The target was a DUF305 domain-containing protein from Deinococcus, or possibly one domain of it: MRRVLLLGLVLGASASAQTHGHAGHGGAMTMEAMNAQMLAELRPLKGRAFDVRFSQLMMDHHRMAVDMARAALKSGRDARVRAAAREVIAAQEQELAQLGAWVKAWTGQTYRPAALPLNVPRSGVDRWFLTEMIPHHQGAVQMARLVPARTQNAALRKLSQAIIRTQSAEINQYRAWLGTMK

The starting design was a minibinder of 63 residues: MKEFFLELLKGMNEEEIFDLLEKKYEEFMEAVEKSDDGEDEEAIDEELRIFQEFVEAFREVLA

Folding the sequences together gives this model.
């Protein structure tokens, strides 16, 4: 009954990520500084303008988490970290697709998140994943906490509650693992 | 759809499964890009459900 799963055409000539306006995460910018810039951009926004920009910035933010998790699965060895990385990929790819669909519906335009460069260490990747993902998740939680005061969009409010609940729990778990990791 | 995805993933190693997930996400975004304005909202919602079924199969295979 459903239509075709594989719509077929995979063209490389997709829209460039330069249209998102997000400040690049480079070697000079910390995770905390990137989060602060995103929060500062969102704070004055309300209504649909907030919905659109929140979703675009959250897509950028989620793409970085997926890339970090992929790096952890490539080189990490801790079974707990590897399981967490699989779940980050699953949950955040789902949310990326949802956010992308909303942005298209609201603006008529496709937003493609930037692939931000990562400084993946040659060793200690398990500890690196935990130490970098904690502040990364803190940023997502802080952004999601802006939602109740800025929009009445029910689906976005529901997503923001799930982000807060799930990523706060993951932060606590990652901190506990760091405390016992050799 | 989930059953089809589970069968597809069954013969793949972990790296192939992650690469396929990325490919499925890109296919979804291609469908989003090709839709007209917001007029195809039902079609995009349907594509999203299909992608979400793939993610559920992905979780199950790698659990």
């Amino acid at each position: 009954m459903r239509r075709v799963l594989l719509l077929g055409l995979v063209l490389g000539a997709s829209a460039s990520a330069q249209t998102h306006g997000h400040a690049g995460h480079g070697g000079a910018m910390t995770m905390e500084a990137m989060n602060a810039q995103m929060l500062a951009e969102l704070r004055p926004l309300k209504g649909r303008a907030f919905d659109v920009r929140f979703s675009q910035l959250m897509m950028d933010h989620h793409r970085m988490a997926v890339d970090m998790a992929r790096a952890a699965l490539k080189s990490g060895r801790d079974a707990r970290v590897r399981a967490a990385a699989r779940e980050v990929i699953a949950a955040q790819e789902q949310e990326l697709a949802q956010l992308g669909a909303w942005v298209k519906a609201w603006t008529g335009q496709t937003y493609r998140p930037a692939a931000l460069p990562l400084n993946v260490p040659r060793s200690g990747v398990d500890r690196w994943f935990l130490t970098e993902m904690i502040p990364h998740h803190q940023g997502a939680v802080q952004m999601a906490r802006l939602v109740p005061a800025r929009t009445q969009n029910a689906a976005l409010r529901k997503l923001s509650q799930a982000i807060i609940r799930t990523q706060s729990a993951e932060i606590n778990q990652y901190r506990a693992w760091l405390g016992t990791m050799k | 759809m989930k059953e089809f995805f589970l069968e597809l993933l069954k013969g793949m190693n972990e790296e192939e499964i992650f690469d396929l997930l990325e490919k499925k996400y890109e296919e979804f975004m291609e469908a989003v890009e090709k839709s007209d304005d917001g007029e195809d909202e039902e079609a995009i919602d349907e594509e999203l459900r299909i992608f979400q079924e793939f993610v559920e199969a992905f979780r199950e295979v790698l659990a």

The site lay mainly on the target's helices, from Met59 to Ala105, with a loop from Thr110 to Pro113 at one edge. Arginines and acidic residues surrounded a more nonpolar strip that included Ile89, Ala90, Leu96 and Ala97. The binder met this surface with its second and third helices.

All structures and all gains or losses in binding were computed, and none was checked by experiment. Each trial made replacements in the binder and was compared with the parent, the best design up to that point.

## Trial 1: G11E

The binder's Gly11 lay in a loop and had no steady contact with the target. With glutamate in its place, the modelled interface was essentially unchanged. Glu11 made no lasting contact either, so its charge probably had nothing to act on. The parent was kept.

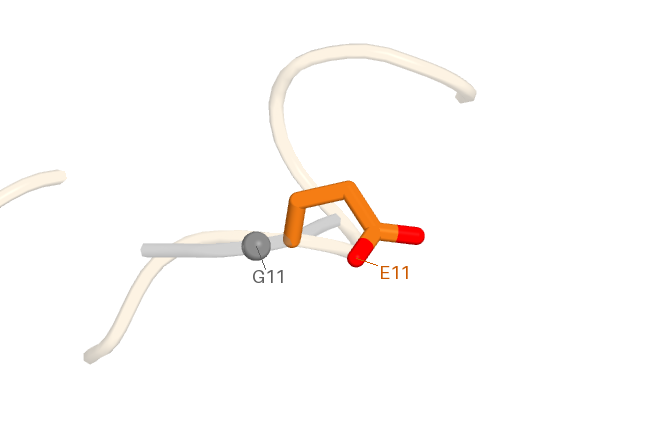
G11E, with no target residue near enough to draw; close-ups show the old side chain in gray, the new one in orange and target residues in blue. Only one of the repeated predictions is pictured each time, with dashes for its possible hydrogen bonds; the text counts only contacts that most of the models share.

## Trial 2: E27R

E27R reversed a charge on the second helix, where the binder's Glu27 had no regular partner on the target. The modelled interface held about level, and the replacement was dropped. Arg27 also found no partner, which probably explains why the sign of the charge mattered little.

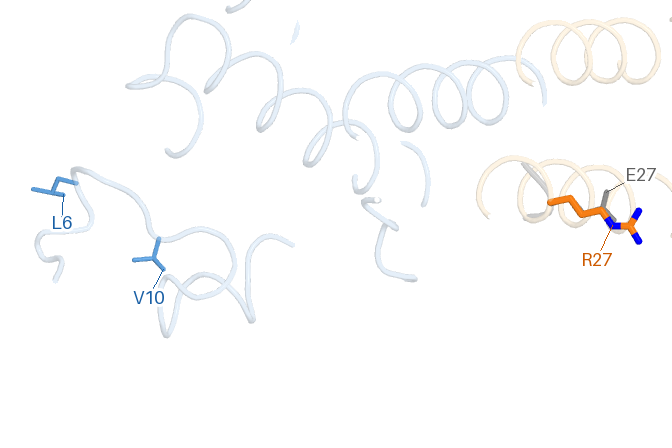
E27R, with the target's Leu6 and Val10.

## Trial 3: Y25N/S35W

The binder's Tyr25, on the second helix, rested against the target's Glu93, Leu96 and Ala97, while Ser35, in a loop, formed a backbone hydrogen bond with the target's Lys104. The modelled interface deteriorated sharply, and the pair was discarded. No reliable binding pose emerged, so new contacts could not be assigned. Loss of the aromatic ring or crowding by tryptophan could each have been responsible.

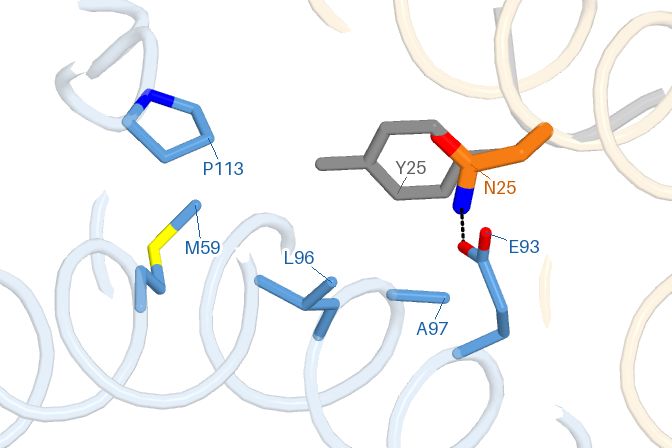
Y25N, with the target's Met59, Glu93, Leu96, Ala97 and Pro113.

## Trial 4: V32Y/E46D

Val32, on the binder's second helix, touched the target's Lys104; Glu46, on the third, had no stable contact. A large deterioration of the modelled interface followed, and neither replacement was kept. Tyr32 lay against the target's Gly100, Ala101 and Lys104 and made backbone hydrogen bonds with Lys104 and Thr110, while Asp46 remained unengaged. Elsewhere, the binder's Tyr25 lost the target's Ala97, and its Gln52 lost Gln94. The larger ring may have shifted the binder, although Asp46, a poorer helix former than glutamate, could also have contributed.

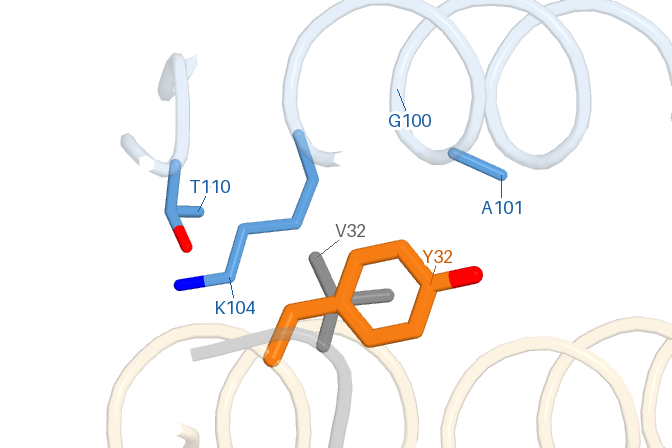
V32Y, with the target's Gly100, Ala101, Lys104 and Thr110.

## Trial 5: E47S/L62E

Both positions lay on the binder's third helix, where Glu47 had no steady contact and Leu62 leaned on the target's Arg86. The modelled interface neither improved nor deteriorated appreciably, so the parent stood. Ser47 stayed out of contact and Glu62 only grazed Arg86. Placing an acid near an arginine had not been enough to produce a salt bridge.

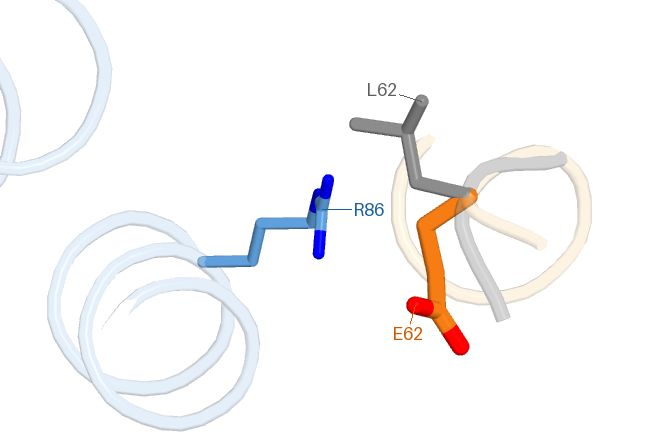
L62E, with the target's Arg86.

## Trial 6: L21D

The binder's Leu21, on the second helix, packed against the target's Glu93. Aspartate left the modelled interface much as it was and was not adopted. Asp21 formed a salt bridge with the target's Arg70 but sat near the like charge of Glu93. Meanwhile, the binder's Asp19 and Glu22 lost their bridges to Arg70 and Arg63, respectively. Gains and losses probably cancelled.

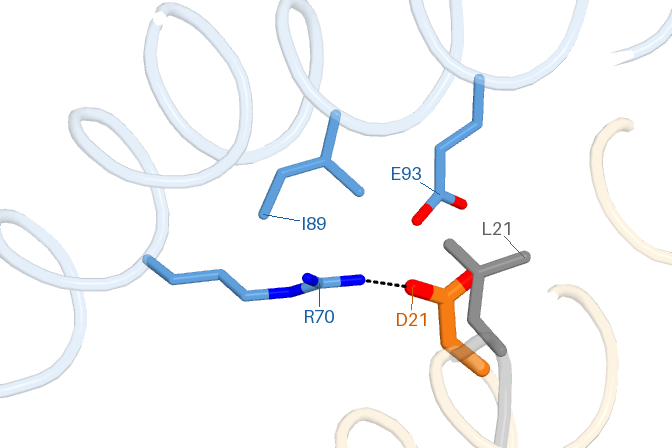
L21D, with the target's Arg70, Ile89 and Glu93.

## Trial 7: R59M

From the third helix, the binder's Arg59 formed a salt bridge with the target's Glu87, hydrogen-bonded to Gln94 and touched Ala90. With methionine, the modelled interface deteriorated, and arginine was retained. Met59 of the binder still lay against Glu87 and Ala90 but made neither polar interaction. The position apparently needed the charged tip as well as a long side chain.

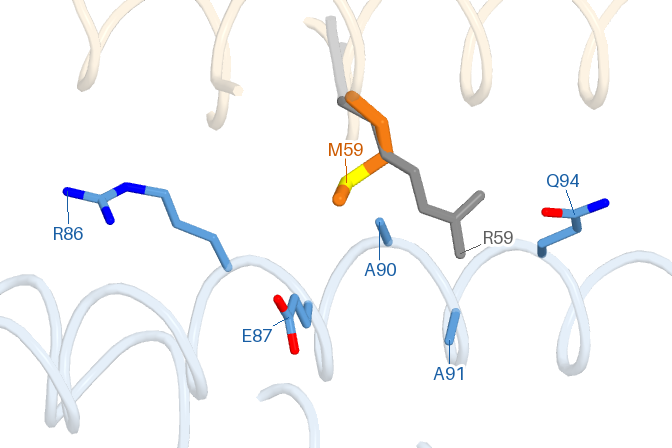
R59M, with the target's Arg86, Glu87, Ala90, Ala91 and Gln94.

## Trial 8: E14S/E22R

On the binder's second helix, Glu14 formed salt bridges with the target's Arg82 and Arg86. Glu22 paired with the target's Arg63 while lying near the like charge of Glu93. Replacing both made the modelled interface deteriorate severely, and the parent was kept. Ser14 had no steady contact. Arg22 bridged to the target's Asp67 and Glu93 and packed against Arg63, but came near the positive charges of Arg63 and Arg70. This trial alone could not separate the lost bridges at position 14 from the charge reversal at 22.

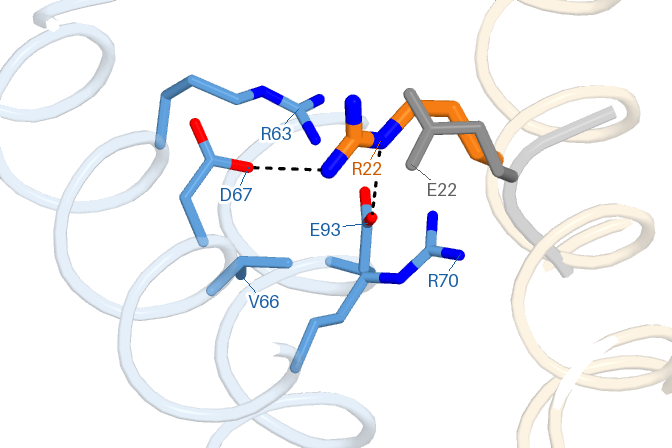
E22R, with the target's Arg63, Val66, Asp67, Arg70 and Glu93.

## Trial 9: L8E/E33D

The binder's Leu8, on the first helix, had no steady target contact. Glu33, at the end of the second, touched the target's Thr110 and formed a salt bridge with Arg112. The modelled interface improved, and this design became the parent. Glu8 remained out of contact, while Asp33 gave up the bridge and hydrogen-bonded to Thr110, still packing against it. The shorter acid may have fitted this loop better, but an indirect benefit from Glu8 could not be excluded.

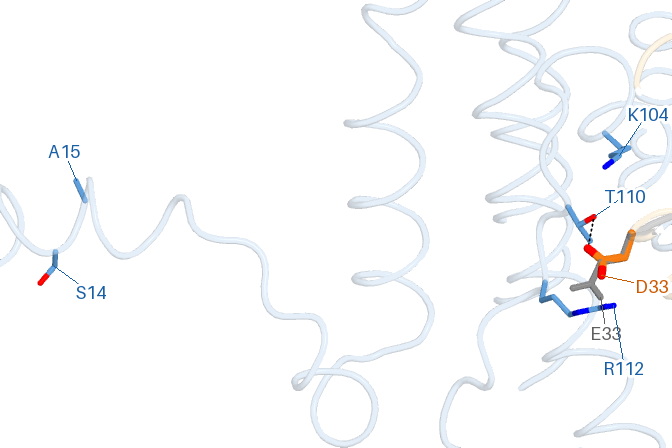
E33D, with the target's Ser14, Ala15, Lys104, Thr110 and Arg112.

## Trial 10: F28W/F58W

The binder's Phe28, on the second helix, covered the target's Ala97, and Phe58, on the third, covered Ile89 and Ala90. With tryptophan at both, the modelled interface deteriorated greatly, and the phenylalanines stayed. Trp28 extended to the target's Ala101 and Trp58 to Arg86. However, the binder's Gln52 and Arg59 lost their contacts with the target's Gln94, although Glu56 gained a hydrogen bond to it. One or both rings may have been too large to let the helices sit as before.

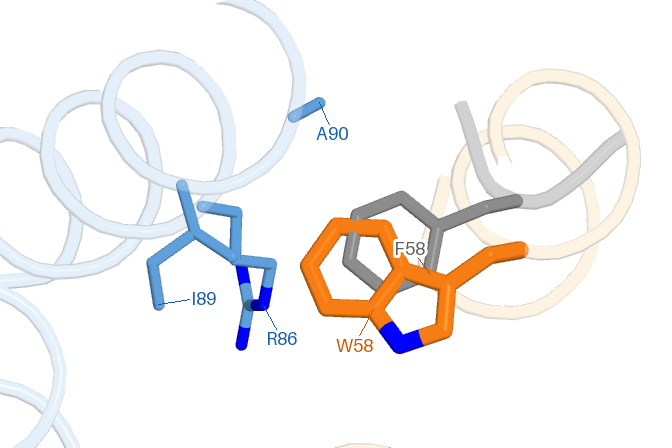
F58W, with the target's Arg86, Ile89 and Ala90.

## Trial 11: E14D

E14D kept the charge but shortened the binder side chain that bridged to the target's Arg82 and Arg86. The modelled interface deteriorated, leaving the parent in place. Asp14 scarcely reached either arginine. Together with the loss of contact by Ser14 in trial 8, this suggested that the position required both negative charge and the length of glutamate.

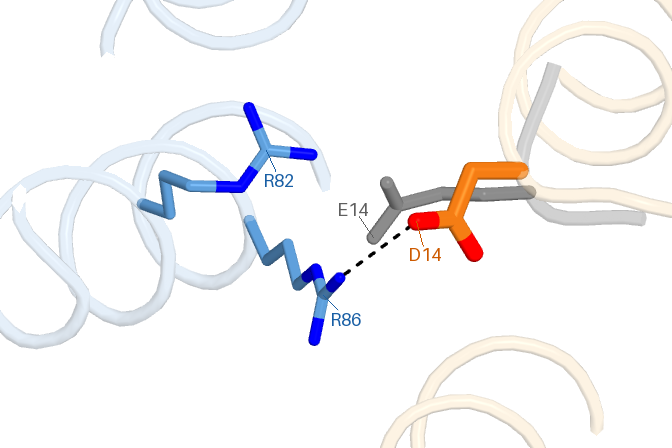
E14D, with the target's Arg82 and Arg86.

## Trial 12: D37E/I44F

In this parent, the binder's loop residue Asp37 touched the target's Gly108, and Ile44, on the third helix, just brushed Ala101. The deterioration of the modelled interface was large, and both replacements were rejected. The pose was too uncertain for contacts to be read. Phenylalanine may have been too bulky at position 44, but the longer loop residue could also have been at fault.

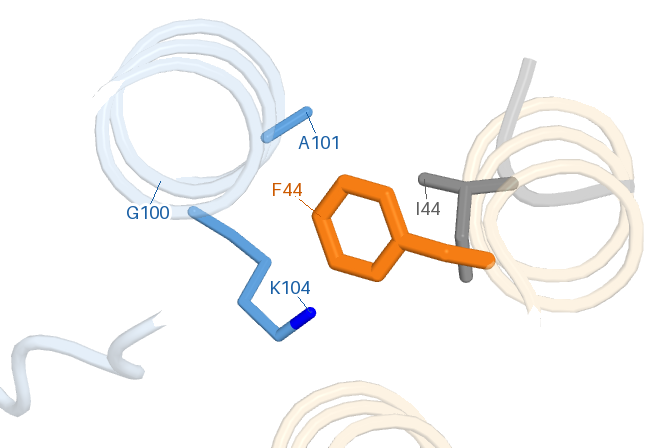
I44F, with the target's Gly100, Ala101 and Lys104.

## Trial 13: F18E/V55N

The binder's Phe18, on the second helix, nestled among the target's Arg70, Leu73, Arg86 and Ile89. Val55, on the third, packed against the target's Ala90 and Gln94. These polar replacements caused the modelled interface to deteriorate and were not kept. Glu18 touched Leu73 and made a backbone hydrogen bond with Arg70, but formed no salt bridge. Asn55 touched Ala90 and hydrogen-bonded to its backbone. The new bonds probably did not repay the lost nonpolar packing, though the cost could not be divided between the positions.

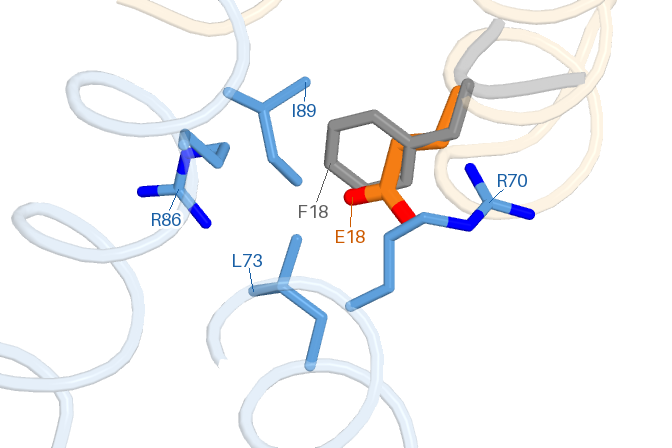
F18E, with the target's Arg70, Leu73, Arg86 and Ile89.

## Trial 14: Y25Q

The binder's Tyr25, now packed against the target's Leu96 and Ala97, was replaced on its own. The modelled interface deteriorated markedly, and tyrosine was retained. Gln25 made only glancing contact with the target's Glu93, Leu96 and Ala97. A slender polar side chain apparently could not cover this patch as a broad ring did, which may also account for the result with asparagine in trial 3.

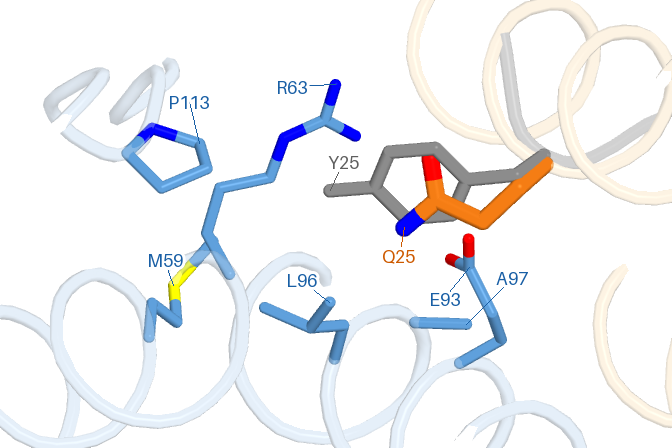
Y25Q, with the target's Met59, Arg63, Glu93, Leu96, Ala97 and Pro113.

## Trial 15: E22A

E22A removed the binder's acid that paired with the target's Arg63 and lay near Glu93. The modelled interface deteriorated, so the parent was unchanged. Ala22 had no steady contact. Relieving the repulsion from Glu93 seemingly did not make up for losing the salt bridge.

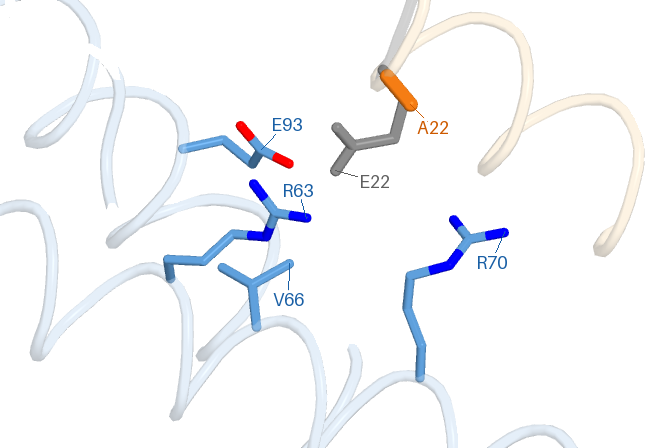
E22A, with the target's Arg63, Val66, Arg70 and Glu93.

## Trial 16: E22R

The same binder residue, Glu22, lying between the target's Arg63 and Glu93, was replaced by arginine alone. The modelled interface improved, and the design became the parent. As in trial 8, Arg22 bridged to the target's Asp67 and Glu93 and packed against Arg63, despite the nearby charges of Arg63 and Arg70. Pairing with these acids probably outweighed the repulsion. The binder's Phe28 and Met29 also gained contacts with the target's Ala101 and Gly100, respectively, while its Arg59 lost the hydrogen bond to Gln94. The result pointed to E14S as the likely cause of the deterioration in trial 8, although the parents differed.

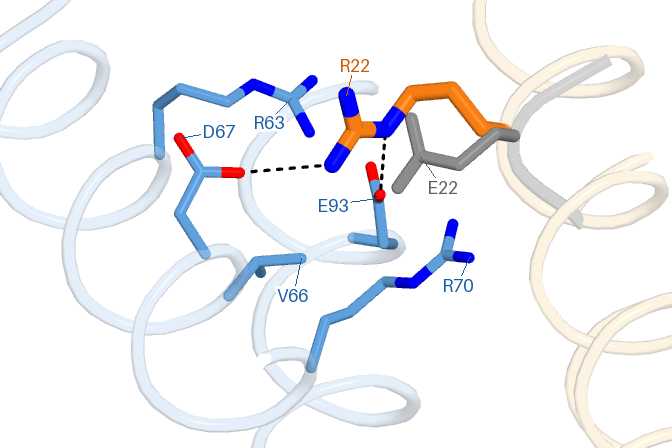
E22R, with the target's Arg63, Val66, Asp67, Arg70 and Glu93.

## Trial 17: A31V/I44V

The binder's Ala31, on the second helix, had no steady target contact, and Ile44 lightly touched the target's Ala101. Valine at both positions improved the modelled interface, and the pair was carried forward. Val31 stayed out of contact and Val44 still only skimmed Ala101. Some distance away, the binder's Glu15 gained a salt bridge with the target's Lys74. A small change in helix packing was possible, but contacts at the replaced positions did not explain the gain.

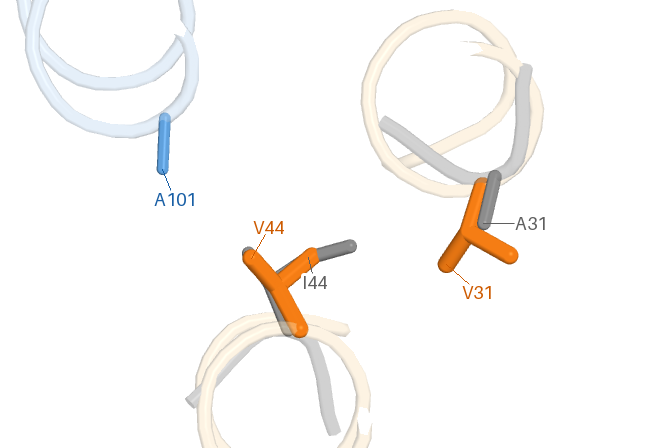
I44V and A31V, with the target's Ala101.

## The resulting design

The best design combined L8E/E22R/A31V/E33D/I44V, and its modelled interface was confidently predicted and greatly improved over the start. Its sequence was: MKEFFLEELKGMNEEEIFDLLRKKYEEFMEVVDKSDDGEDEEAVDEELRIFQEFVEAFREVLA

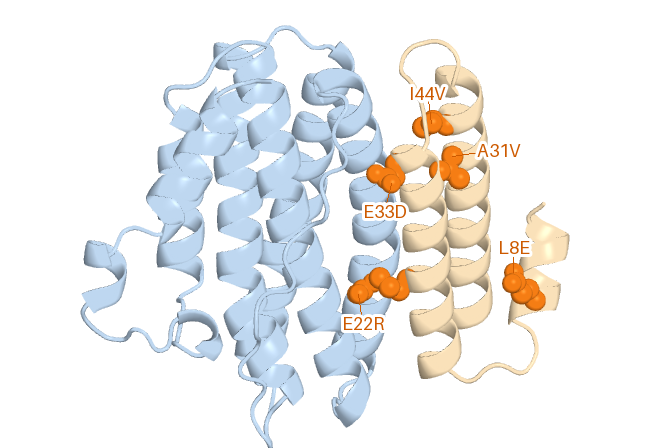
The whole final complex, with the target in pale blue, the binder in pale orange and side chains that differ from the start as orange spheres.

## What the predictions favored

The predictions favored a nonpolar center on the binder's second and third helices. The clearest case was a broad ring at position 25, over the target's Leu96 and Ala97. The binder's Phe18, Phe28, Val55 and Phe58 extended this surface, though they were tested only in pairs, and its Leu48 and Phe51 were untested.

Around that center, the predictions favored long charged side chains on the binder: glutamate at 14 for the target's Arg82 and Arg86, arginine at 22 for Asp67 and Glu93, and arginine at 59 for Glu87. Aspartate at 33, beside the target's Thr110, and valines at 31 and 44 accompanied improvements without individual proof.

The changes to avoid were shortening the acid at 14, removing the charge at 22 or 59, and putting a small polar side chain at 25. Polar replacements at 18 and 55 together were also disfavored. Every trial that introduced a larger aromatic residue, at 28, 32, 35, 44 or 58, produced a large predicted deterioration, always alongside another replacement. Added bulk therefore called for caution, even where it made new contacts.